A tryptophan on a helix, with a tyrosine beside it, marks this binding site on a Sphingomonadales hexapeptide-repeat transferase. The binder is an antibody Fv. All complexes here are modeled, and every binding outcome is a prediction, not a measurement.

Target: MRQRLAEAVQRLRWYRFHLSGYDIHPSCELERGLNLDRYHPQGIHVGAHTILTSRVTILSHKLIPRRSLGRYDGEKVHTYIGEWCVIGIGAVVMGGVRIGDQCVIGSGAVVTKDVPSRSIVAGNPARIVRENIEMEGIRL

Starting Fv: VH: EVQLVQSGAEVKKPGSSVKVSCKASGYLDDDEIIHWVRQAPGQGLEWIGEIFAFFGLSKYNQKFKDRATLTVDKSTSTAYMELSSLRSEDTAVYYCARLNVSKTPRPLDVWGQGTLVTVSS VL: DIQMTQSPSSVSASVGDRVTITCKASQSIDDLLAWYQQKPGKSPKLLIYKAGNLQSGVPSRFSDSGSGTDFTLTISSLQPEDFATYFCQQYYSRVGTFGGGTKVEIK

This is the structural model for those sequences.
């Protein structure tokens, strides 16, 4: 019964993101407090079996100052996270970043550049801490 | 191969209701989202709404929200679209279609054969 | 609502001709556009989803181009079975809207 309730909560959460236009694979685990870009939901792409942990932020736009016009414009970009990734609590993925498959993003990391598949990154700005990992039995 | 088979054509009087069925040839996946679209004679396609099979949760085009009802019976793998307070301008072919949630982005890749609903006095 | 303006409304062409069909969106829809083929009395059939992705079983003579607001479907060498009406659909918004259609007729 508890397992069925947890699954139902995940599917409802996923469906609400689907209705808002986010491109998230239904197999993803979606924790609470996610800050997914509301300006350009269609620019967020998350592959199968990826875990978005609590309070993760993913952006899919950039601000362009237009000082001569007295405003800021939003440039819509596409941000990709591959399959079998773990995005750590409170991490921030900047707009336009491409994260490969089987990556681990450390808690609180600020990802400003593309991350190759099978990498662990951490810090602000995030840097590669380990390469050529395997998402099979690894202790995170 | 997934197929969607719809109920037969119907002739209705103004003010009545119609309920169109859409049966999947196999099992409706818990992740399935069924869309409903209509096409008036000689006209383009118009989206009515979608239903998420897992919960029976629906989203409607604002134009139809007060008259359309989408349901799913999982035991028979059948989706339904009911349209009430019919008018002559509701005369159209009504289609169900499957949203493929595994493709990026999510296209309507499997369509039913269509159901002609004629509203006349 | 995002409006899709499709042109031409019809085209007459011979077998072997190159046929082009355009769709214009009232605002940018990224590349979130699909093309459908509909033969008389039949349901729509998906041809292309998200610019450049052919649906399985669709001949390579079908292609599309464009992003933002202006999109084109091309049939490089028209065949007798391509004689149909073609629709575009944006799915950038949840209320996905369709173009008015282009009827391709054989001369």
């Amino acid at each position: 019964m508890r397992q069925r309730l947890a699954e139902a909560v995940q599917r409802l959460r996923w469906y609400r993101f689907h209705l808002s236009g986010y491109d998230i694979h239904p197999s993803c685990e979606l924790e609470r407090g996610l800050n997914l870009d509301r300006y350009h939901p269609q620019g967020i792409h998350v592959g199968a079996h990826t875990i978005l942990t609590s309070r993760v932020t993913i952006l899919s736009h950039k601000l362009i100052p237009r000082r001569s016009l007295g405003r800021y414009d939003g440039e819509k970009v596409h941000t990709y996270i591959g399959e079998w990734c773990v995005i750590g609590i409170g991490a921030v993925v900047m707009g336009g970043v491409r994260i490969g498959d089987q990556c681990v993003i450390g808690s609180g990391a600020v990802v400003t550049k593309d991350v190759p598949s099978r990498s662990i990154v951490a810090g602000n700005p995030a840097r590669i801490v380990r390469e050529n990992i395997e998402m099979e039995g690894i202790r995170l | 191969e997934v197929q969607l088979v719809q109920s037969g054509a119907e002739v209705k009087k103004p003010g009545s209701s119609v309920k169109v069925s859409c049966k999947a040839s196999g099992y409706l996946d818990d992740d399935e989202i069924i869309h409903w679209v209509r096409q008036a004679p000689g006209q383009g396609l118009e989206w009515i709404g979608e239903i998420f099979a897992f919960f029976g949760l629906s989203k409607y085009n604002q134009k139809f929200k007060d008259r359309a009802t989408l349901t799913v019976d999982k035991s028979t793998s059948t989706a339904y679209m009911e349209l009430s307070s019919l008018r002559s301008e509701d005369t159209a072919v009504y289609y169900c279609a499957r949203l493929n949630v595994s493709k990026t982005p999510r296209p309507l890749d499997v369509w039913g054969q269509g159901t002609l609903v004629t509203v006349s006095s | 609502d995002i409006q899709m303006t499709q042109s031409p409304s019809s085209v007459s062409a011979s077998v072997g001709d190159r046929v082009t069909i355009t769709c214009k969106a009232s605002q940018s829809i990224d590349d979130l556009l699909a093309w459908y083929q509909q033969k008389p009395g039949k349901s729509p059939k998906l041809l292309i989803y998200k610019a450049g992705n052919l649906q399985s079983g669709v001949p390579s003579r079908f292609s599309d181009s464009g992003s933002g607001t202006d999109f084109t479907l091309t049939i490089s060498s028209l065949q007798p079975e391509d004689f149909a009406t073609y629709f575009c659909q944006q799915y950038y918004s949840r209320v996905g809207t369709f173009g008015g259609g282009t009827k391709v007729e054989i001369k």

Numbering is sequential along each chain. Binder residues carry HC (heavy chain) or LC (light chain), and unprefixed residues are the target's. Initially, HC covers the helix from Ala8 to Leu19, including Trp14 and Tyr15, while LC reaches His40, Gln42, Lys76 and His78. Each variant is made from the parent, the best design so far.

## Variant 1: LC D30E

LC Asp30 hydrogen-bonds to His40 and His78 and rests against His78. With D30E, predicted binding improves, and this becomes the parent. Glutamate keeps both bonds and now leans on His40, while HC Arg106 gains a salt bridge to Asp23 and a bond to the Ile24 backbone. The extra methylene may let both chains settle more comfortably.

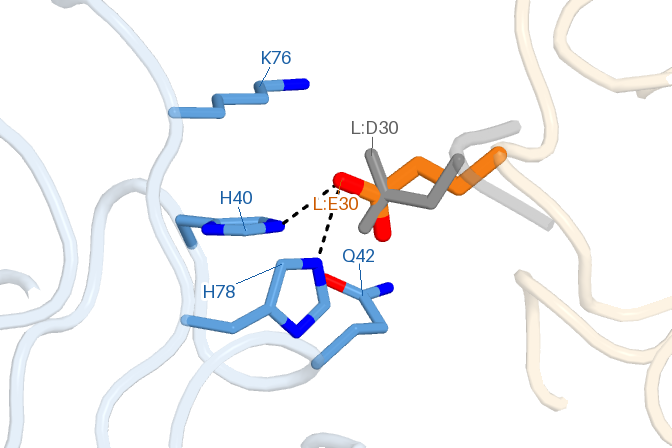
LC D30E, with the old side chain gray, the new one orange, and target His40, Gln42, Lys76 and His78 blue. In every panel, a dashed line is a polar contact in that particular model; a bond that most other predictions lack is treated as absent in the text.

## Variant 2: HC I33T+F54V+L57Y+T104S

HC Ile33 contacts Trp14, Tyr15 and His18, HC Phe54 covers Ala8 and Arg11, HC Leu57 meets Tyr15, and HC Thr104 hydrogen-bonds to Asp23. Binding-wise, the variant is predicted to be severely impaired. No reliable pose emerges. Reduced hydrophobic cover of the helix is plausible, though no replacement is isolated.

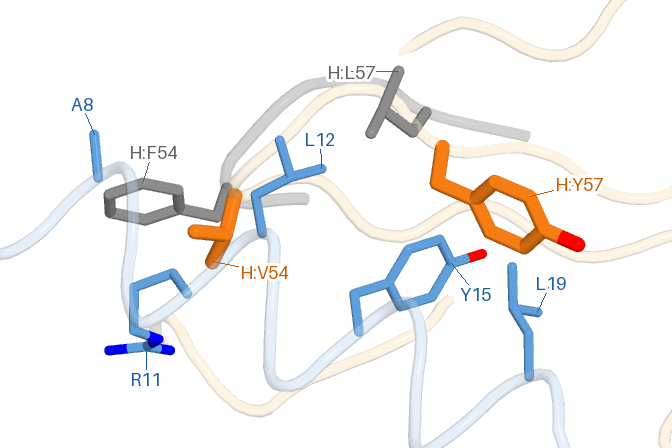
HC L57Y+F54V, overlaid on the parent's pose near Ala8, Arg11 and Tyr15.

## Variant 3: LC E30Y+R94F

LC Glu30 bonds to His40 and His78, while LC Arg94 bonds to the His18 backbone and touches Leu19. The variant's modeled binding underperforms the parent's. LC Tyr30 lies against His78, and LC Phe94 against His18 and Leu19. This packing apparently fails to repay the lost hydrogen bonds, although contacts also shift elsewhere.

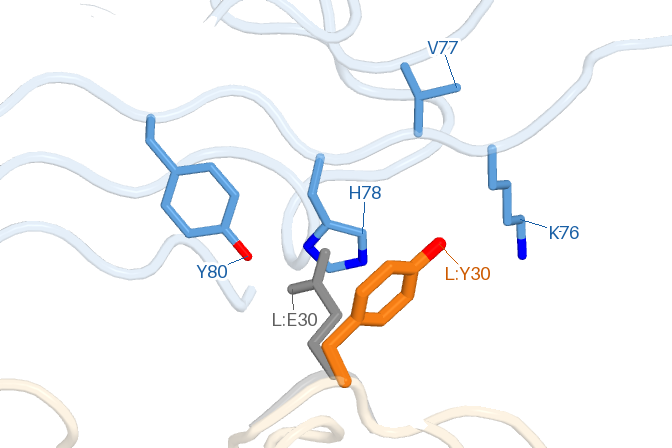
LC E30Y near Lys76, His78 and Tyr80, with the parent overlaid on the new pose.

## Variant 4: HC T104I + LC Y92F

HC Thr104 bonds to Asp23. LC Tyr92 hydrogen-bonds to Lys76 and holds Gln42 through packing and a backbone bond. Predicted binding under these replacements is impaired. LC Phe92 keeps Gln42 but lacks the hydroxyl for Lys76, and HC Ile104 only grazes Asp23 and His45. Either missing bond could contribute.

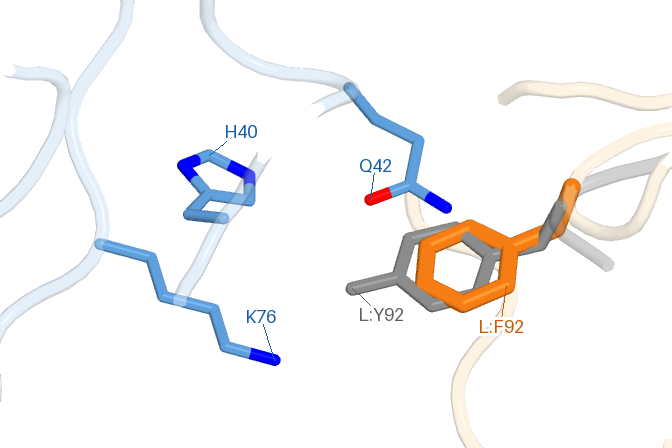
LC Y92F beside His40, Gln42 and Lys76.

## Variant 5: HC V101I

HC Val101 sits against Trp14 and Pro26. Relative to the parent, V101I makes the Fv an equivalent binder in the prediction, and the parent stays. Isoleucine touches the same pair, so its extra carbon seems tolerated but unrewarded.

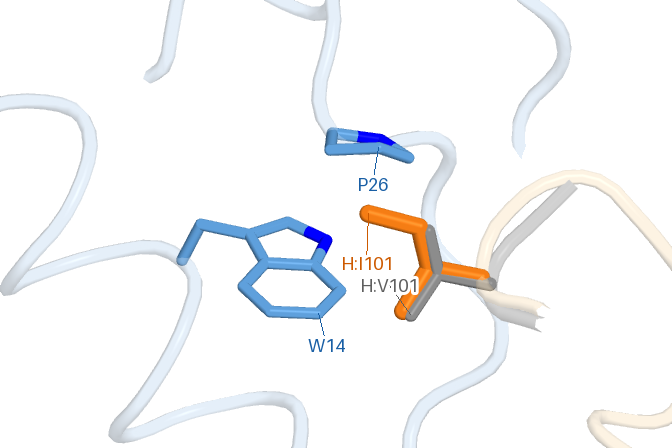
HC V101I beside Trp14 and Pro26.

## Variant 6: LC Y92K

LC Tyr92 engages Gln42 and Lys76. What Y92K does is sharply reduce predicted binding. The complex has no dependable pose. Lysine removes the ring and may bring a repelling positive charge toward Lys76.

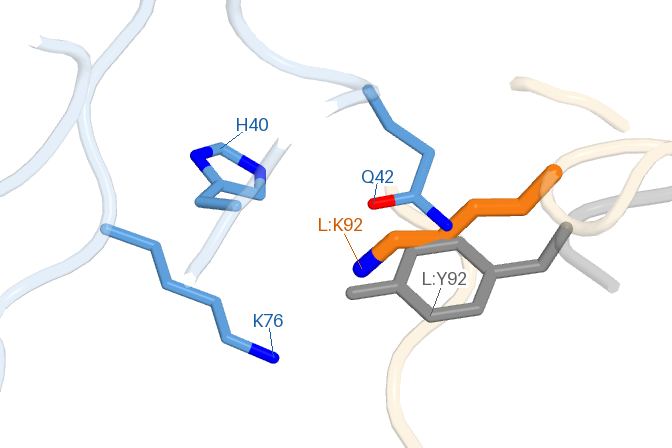
LC Y92K, overlaid on the parent's pose near Gln42 and Lys76.

## Variant 7: HC I33Y+F52I+K59T+R106N

HC Ile33 and HC Phe52 both press on Trp14 and Tyr15, HC Lys59 touches Leu19, and HC Arg106 holds Asp23 and the Ile24 backbone. With these replacements, computed binding weakens greatly. The Fv cannot be placed with confidence. Disturbed packing around Trp14 and removal of the salt bridge are both possible causes.

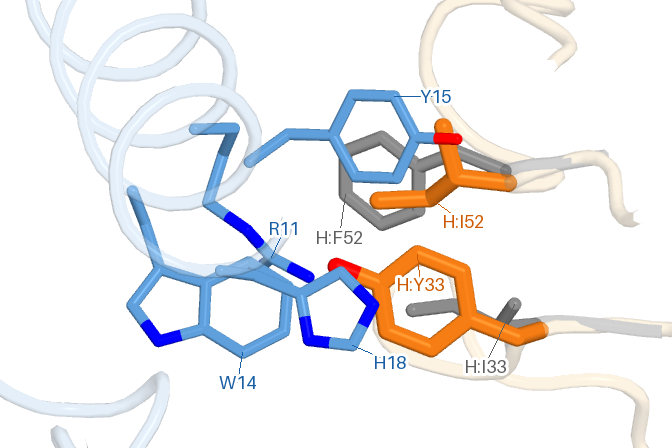
HC I33Y+F52I, overlaid on the parent's pose near Trp14 and Tyr15.

## Variant 8: HC E50R + LC E30H

HC Glu50 hydrogen-bonds to Tyr15 and His18, as LC Glu30 does to His40 and His78. Binding-wise, this variant is expected to be heavily impaired. Its pose is uncertain. Both histidine-facing carboxylates disappear, probably disrupting polar pairing, but their separate costs are unknown.

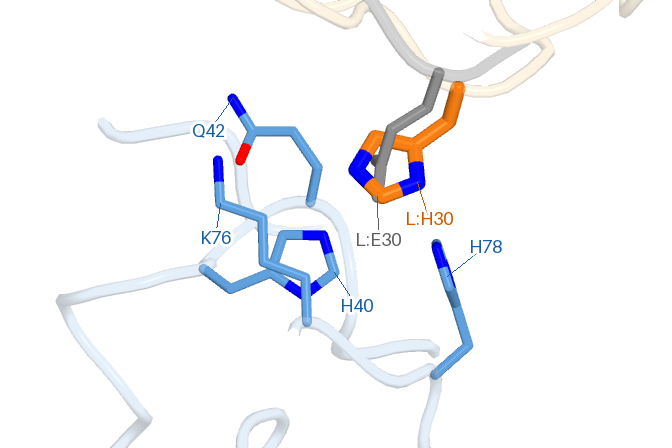
LC E30H, overlaid on the parent's pose near His40 and His78.

## Variant 9: HC K59M+R106H + LC Y92H+R94N

HC Lys59 and LC Arg94 contact Leu19, the latter also bonding to the His18 backbone. HC Arg106 pairs with Asp23, and LC Tyr92 engages Gln42 and Lys76. The variant's predicted binding falls short of the parent's. HC Met59 retains Leu19, and LC His92 retains Gln42 but not Lys76. HC His106 and LC Asn94 scarcely reach their partners, so shorter side chains may explain the decline.

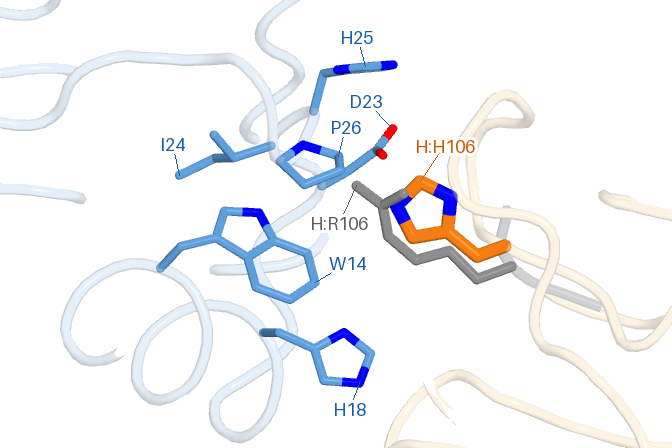
HC R106H near Asp23, Ile24 and His25.

## Variant 10: LC Y92L

LC Tyr92 lies against Gln42 and bonds to Lys76. Modeled binding under Y92L is greatly impaired. Leucine keeps the Gln42 contacts and loses Lys76, just as phenylalanine and histidine do, so contacts alone do not explain the larger drop. A flat ring may fit better, although both ring variants carry other replacements.

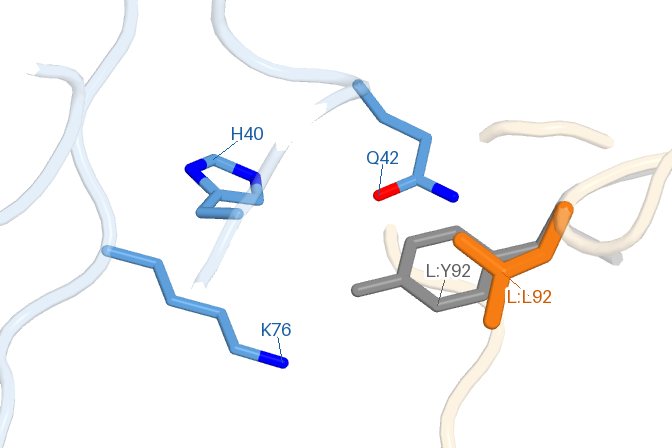
LC Y92L beside His40, Gln42 and Lys76.

## Variant 11: HC F54Q+F55V+L57F+L99S

HC Phe54 and HC Phe55 together cover Ala8, Arg11 and Leu12, HC Leu57 meets Tyr15, and HC Leu99 brushes His18. Relative to the parent, these replacements make a far poorer predicted binder. No trustworthy pose results. Removing both phenylalanines may uncover the helix, though the other replacements could also matter.

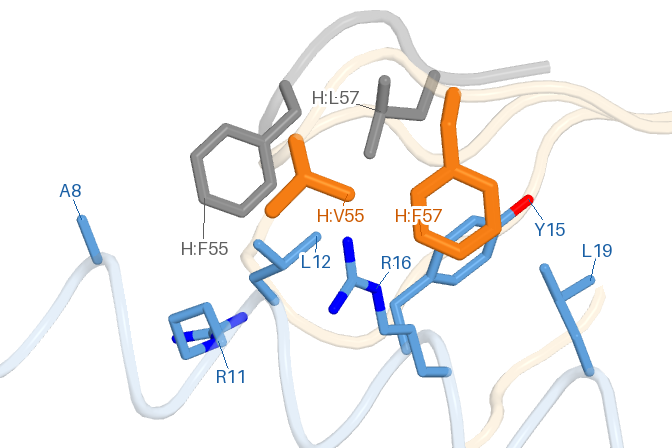
HC F55V+L57F, overlaid on the parent's pose near Ala8, Leu12 and Tyr15.

## Variant 12: LC E30Y

LC Glu30 bridges His40 and His78. What E30Y does alone is cut predicted binding steeply. The pose is unresolved, and tyrosine presumably cannot reproduce the carboxylate's bonds. The milder loss in variant 3 suggests that LC R94F partly compensates there.

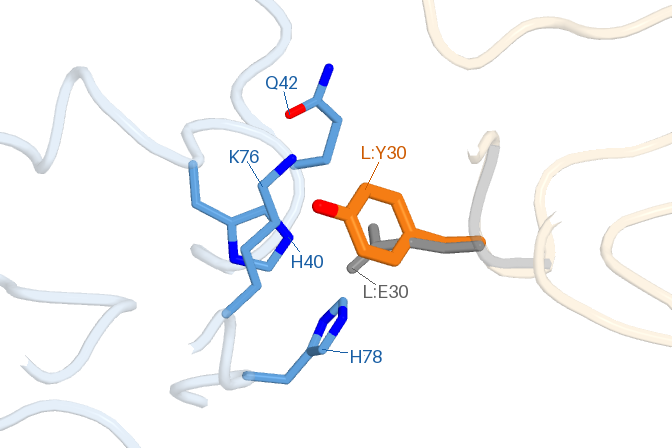
LC E30Y, overlaid on the parent's pose near His40 and His78.

## Variant 13: HC S58T + LC R94V

HC Ser58 has no consistent target contact, while LC Arg94 touches Leu19 and bonds to the His18 backbone. With this pair, predicted binding improves, and both enter the parent. LC Val94 keeps Leu19 without the bond, HC Thr58 skims Tyr15, and HC Glu50 gains packing against Tyr15. A compact nonpolar group may suit Leu19, but neither replacement is tested alone.

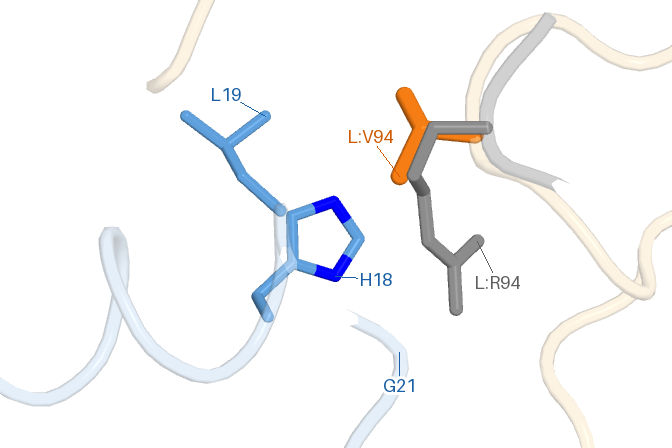
LC R94V beside His18, Leu19 and Gly21.

## Variant 14: HC D31F+F52Y + LC E30D+Y92G

HC Asp31 forms a salt bridge with Arg11, and HC Phe52 contacts Arg11, Trp14 and Tyr15. LC Glu30 holds His40 and His78, and LC Tyr92 holds Gln42 and Lys76. Binding-wise, the variant is computed to be badly impaired. It lacks a credible pose. Losing the salt bridge and the LC Tyr92 ring plausibly loosens both chains.

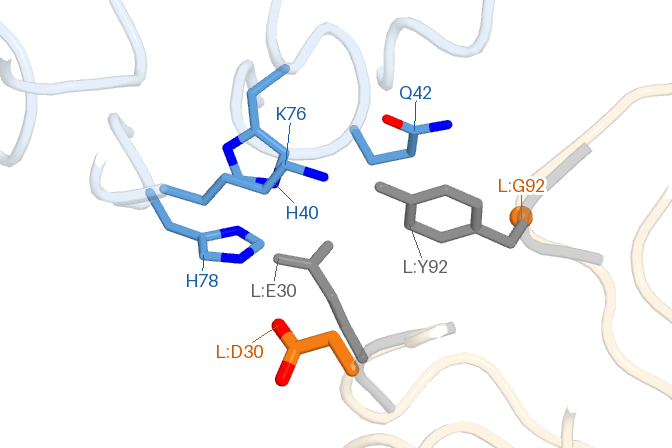
LC E30D+Y92G, overlaid on the parent's pose near His40, Gln42, Lys76 and His78.

## Variant 15: HC I33L+F52Y+T104P + LC Q55E

HC Ile33 and HC Phe52 share Trp14 and Tyr15, also touching His18 and Arg11 respectively. HC Thr104 bonds to Asp23, and LC Gln55 makes no lasting contact. The variant's predicted binding outperforms the parent's, and all four replacements carry forward.

HC Leu33 keeps Trp14 and Tyr15 but gives up His18, and HC Tyr52 retains the old ring's partners. HC Glu50 shifts its packing from Tyr15 to His18, HC Leu57 gains Leu12, and HC Val101 loses Trp14. Neither HC Pro104 nor LC Glu55 steadily touches the target. Better seating on the helix or a stiffer loop could be responsible, but credit cannot be assigned.

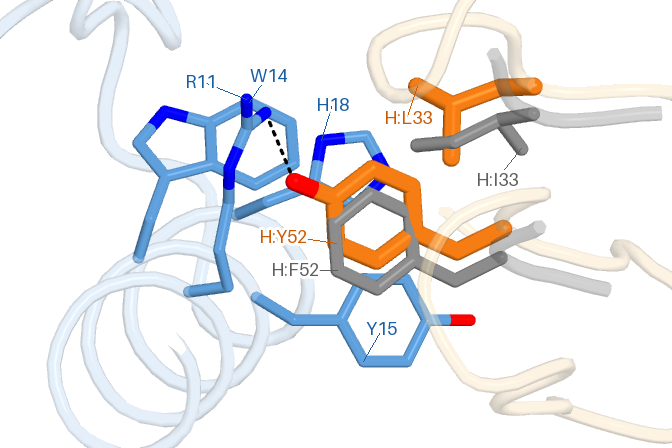
HC F52Y+I33L beside Arg11, Trp14, Tyr15 and His18.

## Variant 16: HC K59I

HC Lys59 rests against Leu19. Predicted binding under K59I is severely impaired. Isoleucine still touches Leu19. Elsewhere, HC Phe55 gains Arg11, HC Leu57 loses Leu12, and LC Tyr92 loses a hydrogen bond to Gln42. The local contact does not explain the drop, though branching near the backbone might shift the interface.

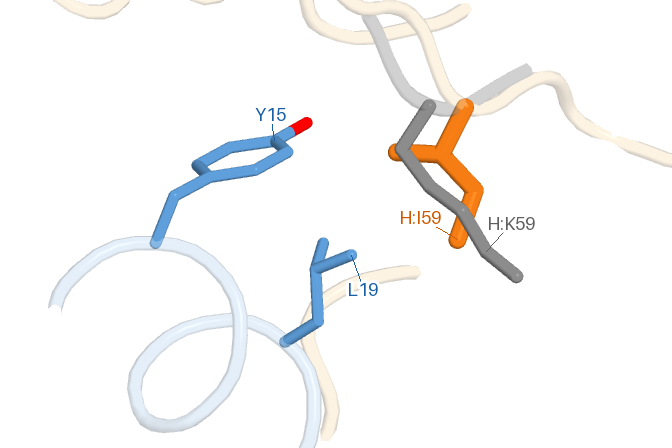
HC K59I beside Tyr15 and Leu19.

## The resulting design

Variant 15 is best overall, with predicted binding far better than the start. It carries HC I33L+F52Y+S58T+T104P and LC D30E+Q55E+R94V.

Final Fv: VH: EVQLVQSGAEVKKPGSSVKVSCKASGYLDDDELIHWVRQAPGQGLEWIGEIYAFFGLTKYNQKFKDRATLTVDKSTSTAYMELSSLRSEDTAVYYCARLNVSKPPRPLDVWGQGTLVTVSS VL: DIQMTQSPSSVSASVGDRVTITCKASQSIEDLLAWYQQKPGKSPKLLIYKAGNLESGVPSRFSDSGSGTDFTLTISSLQPEDFATYFCQQYYSVVGTFGGGTKVEIK

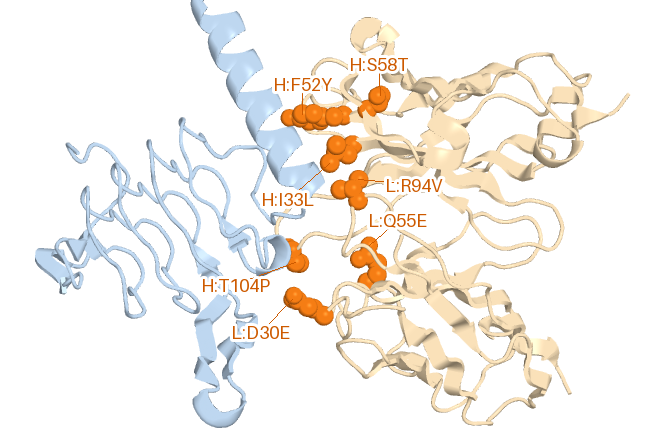
The final complex, with the target pale blue, the binder pale orange, and side chains differing from the start as orange spheres.

## What this target wants

The predictions favor hydrophobic cover along the helix: aliphatic HC Leu33 and aromatic HC Tyr52 over Trp14 and Tyr15, HC Phe54 and HC Phe55 around Ala8, and HC Leu57 against Leu12 and Tyr15. At Leu19, the best design combines compact LC Val94 with long, unbranched HC Lys59.

They also favor carboxylates at the polar sites, with HC Asp31 for Arg11, HC Glu50 for Tyr15 and His18, and LC Glu30 for His40 and His78. LC Tyr92 supplies the preferred ring beside Gln42. Single replacements support the choices at LC 30, LC 92 and HC 59, while the rest depend on contacts and combined changes. HC 101 accepts valine or isoleucine, and bonds to Asp23 appear dispensable, since the final interface lacks them.

The predictions argue against tyrosine at LC 30, lysine or leucine at LC 92, isoleucine at HC 59, and combinations that strip away helix-facing rings or histidine-facing acids.